The target is a PEGA domain-containing protein from Halomonas.

Target sequence: MDQYLKVVFPTRRLVWIDGVAAAWTNRVFQVETGHHIVTLGPSMKNFEPDHFDLHVTGTLPTAPLIIEFTRRDTDA

Starting nanobody sequence: QVQLVESGGGLVQSGDSLRLSCTASGRTSIIVSMGWYRQAPGKRRELVADIFNVGIKSYADSVKGRFTISRDNTKDTVYLQMNSLKPEDTAVYYCNAGDYSGRIQYWGKGTQVTVSS

In silico complex, binder last:
Amino acid sequence: MDQYLKVVFPTRRLVWIDGVAAAWTNRVFQVETGHHIVTLGPSMKNFEPDHFDLHVTGTLPTAPLIIEFTRRDTDA
Amino acid sequence: QVQLVESGGGLVQSGDSLRLSCTASGRTSIIVSMGWYRQAPGKRRELVADIFNVGIKSYADSVKGRFTISRDNTKDTVYLQMNSLKPEDTAVYYCNAGDYSGRIQYWGKGTQVTVSS
């Protein structure tokens, strides 16, 4: 069953879902119902939290699950 | 290097359908997503639809239910089926591809879609 997710971040970047690059930030996209691990990538760790561990259910195209990564300043 | 070539644009009447195609060539193995943007005169370029290699699709709210993105079995060609076209859909439609780094975008030259009332 399809669910709807939106991952918010100040800039456009790849959204990694269950270890696979699968979406862009700031857009509503479809995922399967169930458990998903969501992050903005294995590299360039200028975001927090490190990942979301989600159970995605009960969403609609007009009422997606919205999660937000915030940008952090890295001491790079 | 990736090249994108669009086709299928034209002049149609309100309520008509069109199907756009975009074919990628070159180093297509670096592509993670393909899709369509459009730009009307005096407006910003906006997302219409995109599709990722894993099959996840996105649509702009203004086209949901009317437009469908799809691709062929090779994943090098994407299509945009545009139904129930409105004058507001008039724009240059650009094919876009994003790479696996997330940092590089490739753009086609665009194809004009004109919808008369």

All structures and binding effects described here are computed predictions, and none has been measured.

Trial 1 makes D50Y+G98D+G102Q in the starting nanobody, our initial baseline (numbering is sequential along each chain). In CDR2, D50 forms a salt bridge with target R27. In CDR3, G98 grazes target W24, and G102 grazes target R12, L14 and W24. The result is a predicted loss. The variant has no reliably modelled binding mode, so its new contacts are unknown. Removing a charge pair and adding side chains where there were none could both hurt, but this trial cannot separate them.

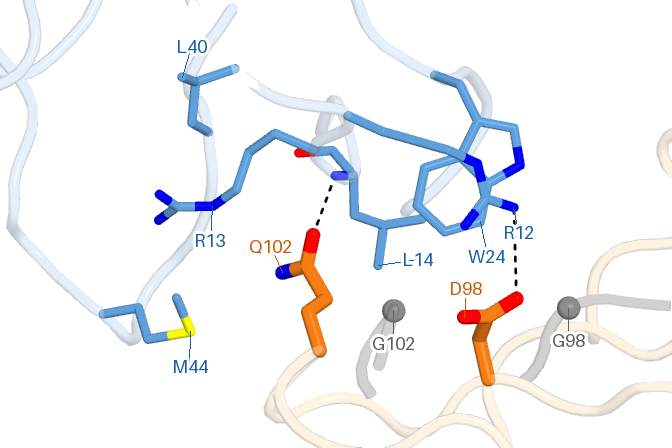
Binder mutations G102Q and G98D near target R12, L14 and W24, with old side chains in gray, new ones in orange and target residues in blue. Throughout, dashed lines are the polar contacts of just the one model drawn; the text counts only contacts that most of the models share.

Trial 2 is V32D, in CDR1, where valine lightly contacts target L14, A21 and W24. Predicted binding falls, and the complex cannot be placed with confidence. That target patch is largely nonpolar, so a carboxylate would probably give up water there without finding a charged partner.

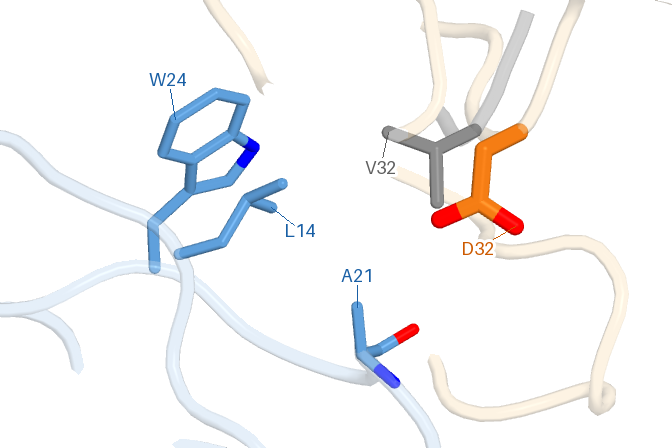
Binder mutation V32D beside target L14, A21 and W24.

Trial 3 combines K57M+Y100I+G102V. All the original residues make only glancing contact: K57 in CDR2 with target F29 and Q30, Y100 in CDR3 with target L14, and G102 with target R12, L14 and W24. Together the mutations bring a predicted loss, with no trustworthy pose. Making these peripheral positions more hydrophobic does not help in this combination, and the contacts do not say why.

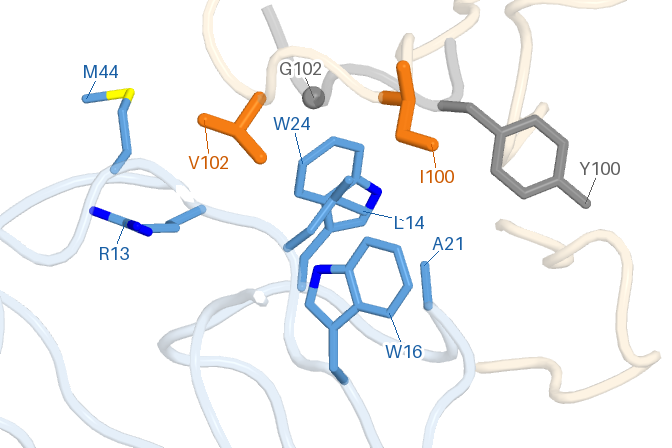
Binder mutations G102V and Y100I with target L14, A21 and W24.

Trial 4 tries I56M in CDR2, where isoleucine rests against target A22 and F29. The prediction is essentially unchanged, and the mutation is not kept. Methionine retains both contacts and also reaches target I17, while binder R103 picks up target M44. The site seems to accommodate a flexible nonpolar chain, though the extra contacts bring no clear benefit.

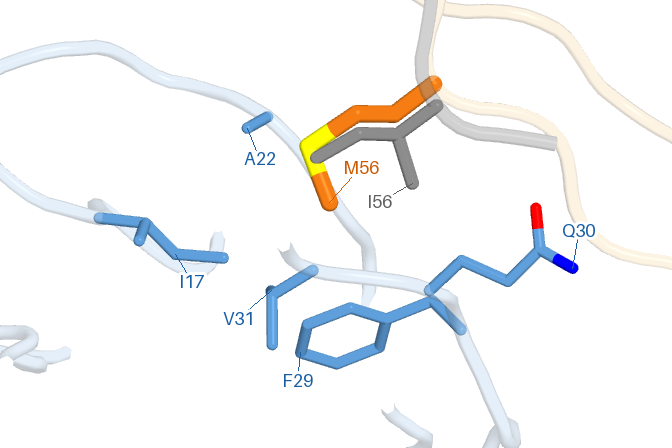
Binder mutation I56M among target I17, A22 and F29.

Trial 5 takes D50Y alone, replacing the aspartate that pairs with target R27. This gives a predicted loss and leaves the pose uncertain, so D50Y is unfavorable even without its companions from trial 1. The likely reason is that tyrosine cannot balance the arginine's positive charge, and its ring also needs more room.

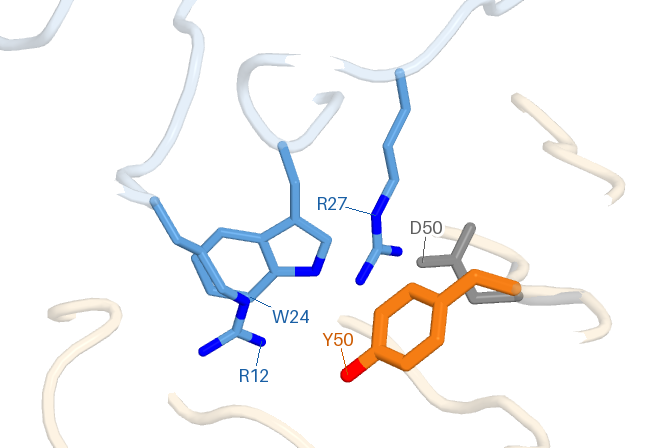
Binder mutation D50Y, laid onto the baseline pose, near target R12, W24 and R27.

Trial 6 is S33G+I56L+Y100D. S33 in CDR1 hydrogen-bonds to target W24, I56 lies against target A22 and F29, and Y100 brushes target L14. The set comes out as a predicted loss, without a dependable model of the complex. Glycine has no hydroxyl to offer the tryptophan, leucine branches differently from isoleucine, and aspartate brings charge near a nonpolar residue. Any of these could contribute.

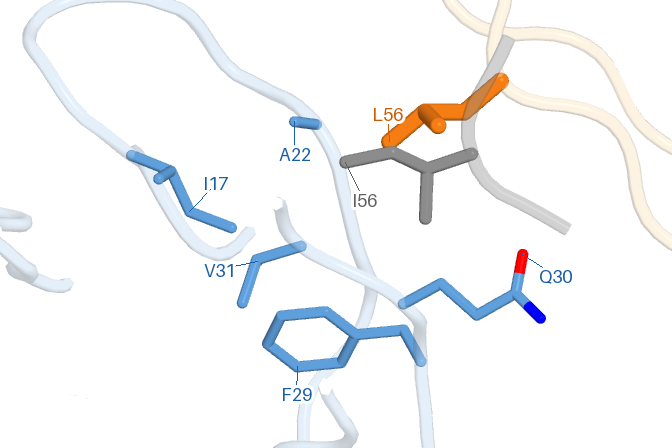
Binder mutation I56L with target I17, A22 and F29.

Trial 7 makes I56V+D99S+Y100Q. Alongside the I56 contact with target A22 and F29, this alters light CDR3 contacts, from D99 to target L14 and W24 and from Y100 to target L14. A loss is predicted, and the binder's placement is unresolved. Valine may fill its site less well than isoleucine, or the CDR3 mutations may change that loop's shape.

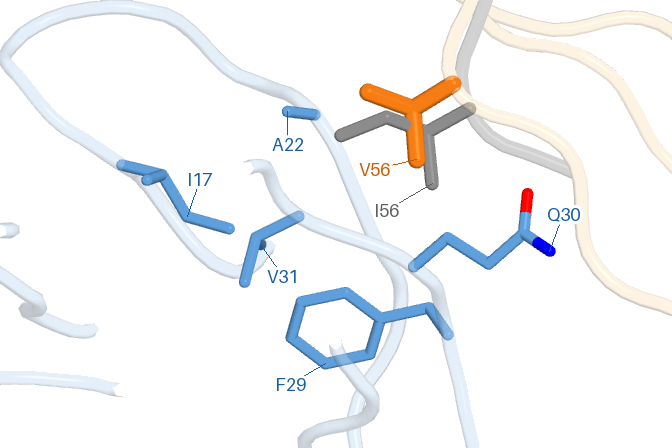
Binder mutation I56V facing target A22 and F29.

Trial 8 is F52K. This CDR2 phenylalanine spreads across target L14, A21, A22, A23 and W24. The swap produces a predicted loss, with no convincing pose. A flat ring suits a surface of small alanines and larger hydrophobic groups, whereas lysine probably covers it poorly and brings a charge that is costly to bury.

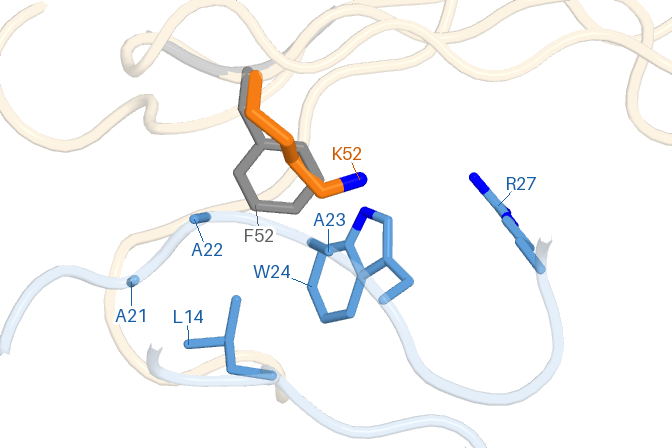
Binder mutation F52K, laid onto the baseline pose, with target L14, A21, A22, A23 and W24.

Trial 9 combines F52L+K57N+Y100R, changing that same ring along with the marginal contacts of K57 to target F29 and Q30 and of Y100 to target L14. The outcome is a predicted loss, so the starting design remains the baseline. No new contacts can be assigned reliably. Leucine is nonpolar but may cover less of the patch than phenylalanine, although the other mutations could equally be responsible.

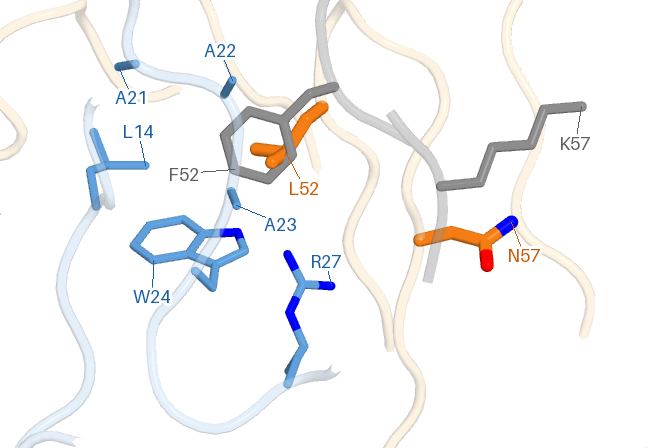
Binder mutations F52L and K57N, shown with target L14, A22, W24 and R27.

Trial 10 makes I56T, again at the isoleucine lying against target A22 and F29. This is a predicted gain, and it becomes the baseline. Threonine keeps both contacts and adds a hydrogen bond to the backbone of target A22. Elsewhere, binder S58 settles against target R27, and binder R103 against target M44. Threonine branches at the same carbon as isoleucine, so it plausibly preserves the fit while its hydroxyl satisfies a polar backbone group. Even a hydrophobic target residue offers such a partner through its backbone.

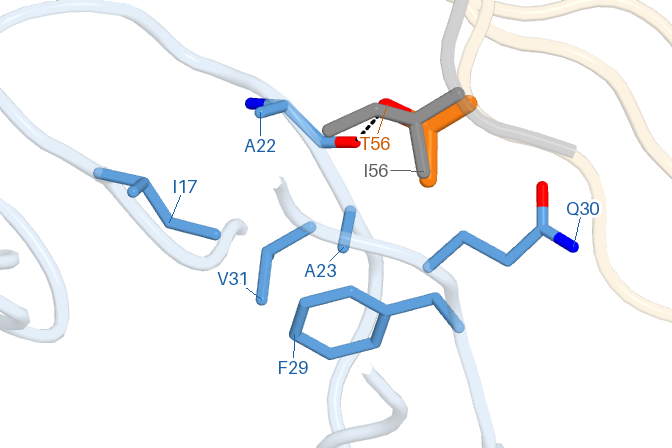
Binder mutation I56T beside target A22, A23 and F29.

Trial 11 is S58W in CDR2. In the new baseline, this serine touches target R27 and hydrogen-bonds to the backbone of target V28. Predicted binding drops. Tryptophan still meets target R27, but the backbone bond disappears. So do the hydrogen bonds from binder S33 to target W24 and binder Y37 to target R27, and the contact between binder T56 and target F29. Binder V32 does gain contact with target L14. Such scattered changes suggest that the bulky ring nudges the whole nanobody out of position.

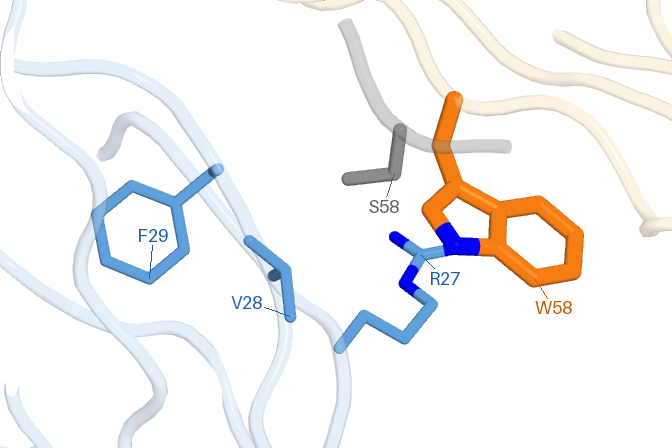
Binder mutation S58W next to target R27, V28 and F29.

Trial 12 applies S33T+F52L+N96K. S33 supplies the hydrogen bond to target W24, F52 covers target L14 and A21 through W24, and N96 in CDR3 just reaches target R12. The predicted loss is large, and no pose is credible. Disturbing two neighbors of target W24 while placing a lysine near an arginine could compound the damage, but the individual effects are unknown.

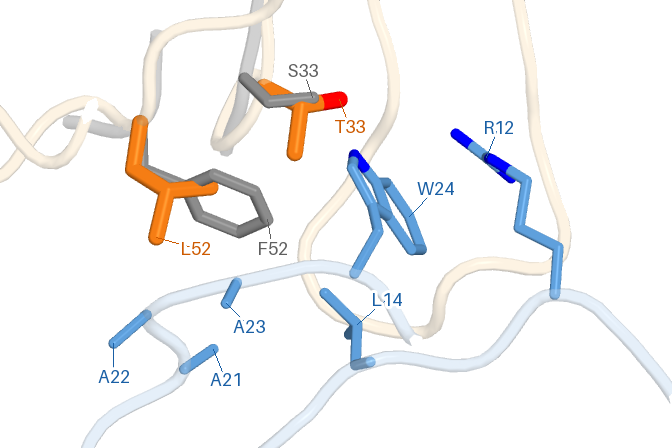
Binder mutations F52L and S33T, laid onto the baseline pose, near target L14, A22 and W24.

Trial 13 tests G98S, at a CDR3 glycine on the fringe of target R12 and W24. It registers as a predicted loss. Serine makes closer contact with target W24, but binder S58 no longer rests on target R27, and binder R103 leaves target M44. Glycine may provide room or a loop conformation that even a small side chain disturbs, which would also fit the result with G98D in trial 1.

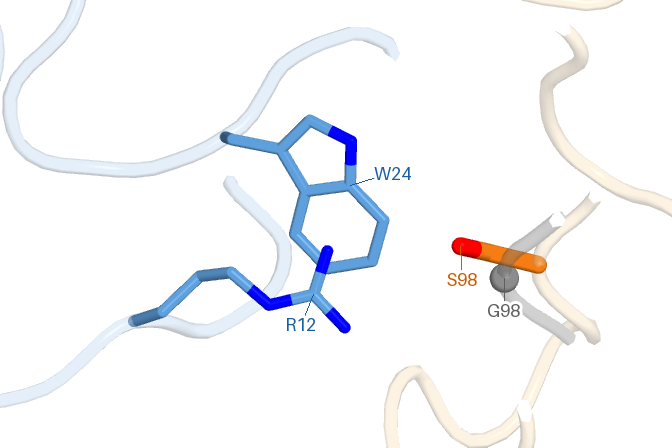
Binder mutation G98S with target R12 and W24.

Trial 14 is S58A, removing the hydroxyl from the serine that contacts target R27 and bonds to the backbone of target V28. A predicted gain follows, and S58A joins I56T in the baseline. Alanine gives up that hydrogen bond but nestles against both target R27 and F29. Binder K57 now forms a backbone-to-backbone hydrogen bond with target Q30, while binder R103 loses target M44. A small methyl group probably lets this part of CDR2 lie closer to the target strand, in a way that tryptophan would not.

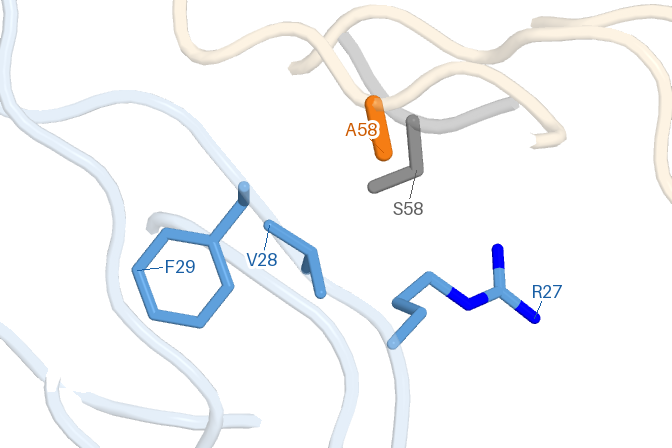
Binder mutation S58A next to target R27, V28 and F29.

Trial 15 makes T56L, replacing the threonine that contacts target A22 and F29 and bonds to the A22 backbone. The result is a large predicted loss, with no well-defined binding mode. Leucine cannot make the side-chain hydrogen bond, and its forked end may fit poorly. Size alone is an unlikely explanation, since flexible methionine is tolerated here in the starting design.

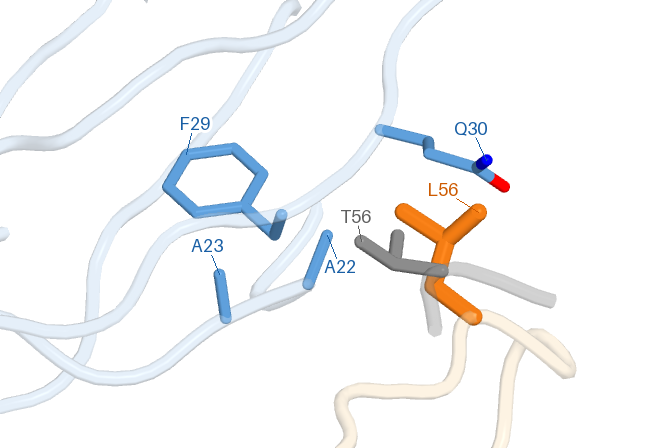
Binder mutation T56L with target A22, F29 and Q30.

Trial 16 combines V32I+Y59Q+Y100V. Each original residue makes only faint contact: V32 with target L14, A21 and W24, Y59 in CDR2 with target V28, and Y100 with target L14 and A21. The combination yields a predicted gain, and all three mutations are kept. Binder I32 now presses against target W24, as does binder S33, while Q59 and V100 only skim target V28 and L14, respectively. Better nonpolar coverage of the tryptophan is a reasonable explanation and agrees with the V32D result, but no variant isolates V32I.

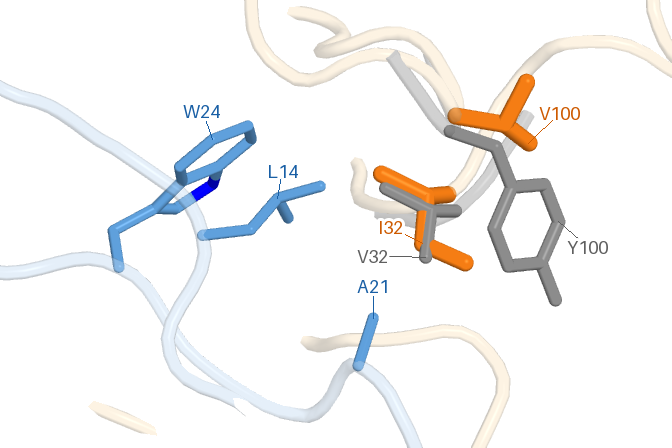
Binder mutations V32I and Y100V around target L14, A21 and W24.

The best design overall is therefore V32I+I56T+S58A+Y59Q+Y100V, a large predicted gain over the start, with a confidently modelled interface.

Final sequence: QVQLVESGGGLVQSGDSLRLSCTASGRTSIIISMGWYRQAPGKRRELVADIFNVGTKAQADSVKGRFTISRDNTKDTVYLQMNSLKPEDTAVYYCNAGDVSGRIQYWGKGTQVTVSS

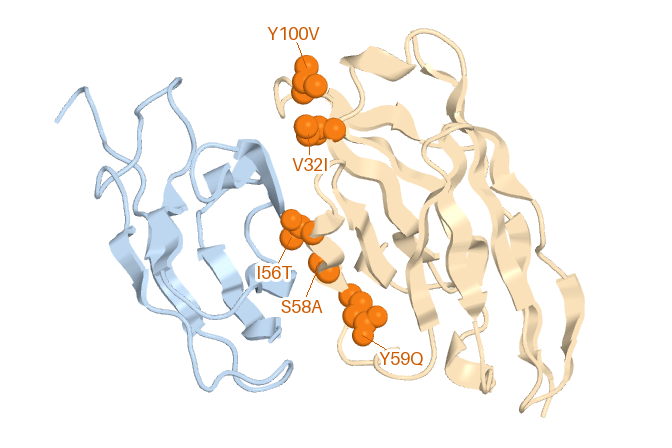
The whole final complex, with the target in pale blue, the binder in pale orange and the side chains that differ from the start as orange spheres.

For this target, the predictions favor a binder that covers the nonpolar patch formed by target L14 and A21 through W24. In the final design, aromatic F52 spans that patch, V54 meets target A22, and I32 and S33 lie against target W24, with the serine also providing a hydrogen bond. Target R27 is best served by an acidic partner at binder position 50, supported by a hydrogen bond from framework Y37 and packing from framework L47.

Along CDR2, the predictions favor compact side chains and backbone hydrogen bonds. Threonine at binder position 56 both fits against target A22 and F29 and bonds to the A22 backbone. Alanine at 58 sits against target R27 and F29, while the backbone of binder K57 pairs with that of target Q30. Further contacts come from binder K64 against target P61, and from binder G102 and Q105, which engage target R12 through a backbone hydrogen bond and packing, respectively.

The predictions argue against aspartate at binder position 32 or lysine at 52, where charge faces the nonpolar patch. They also disfavor trading D50 for tyrosine, putting leucine at 56 or a bulky ring at 58, and replacing G98 even with serine. Judge each added contact by what happens across the rest of the interface, because a closer local fit can come with lost contacts elsewhere.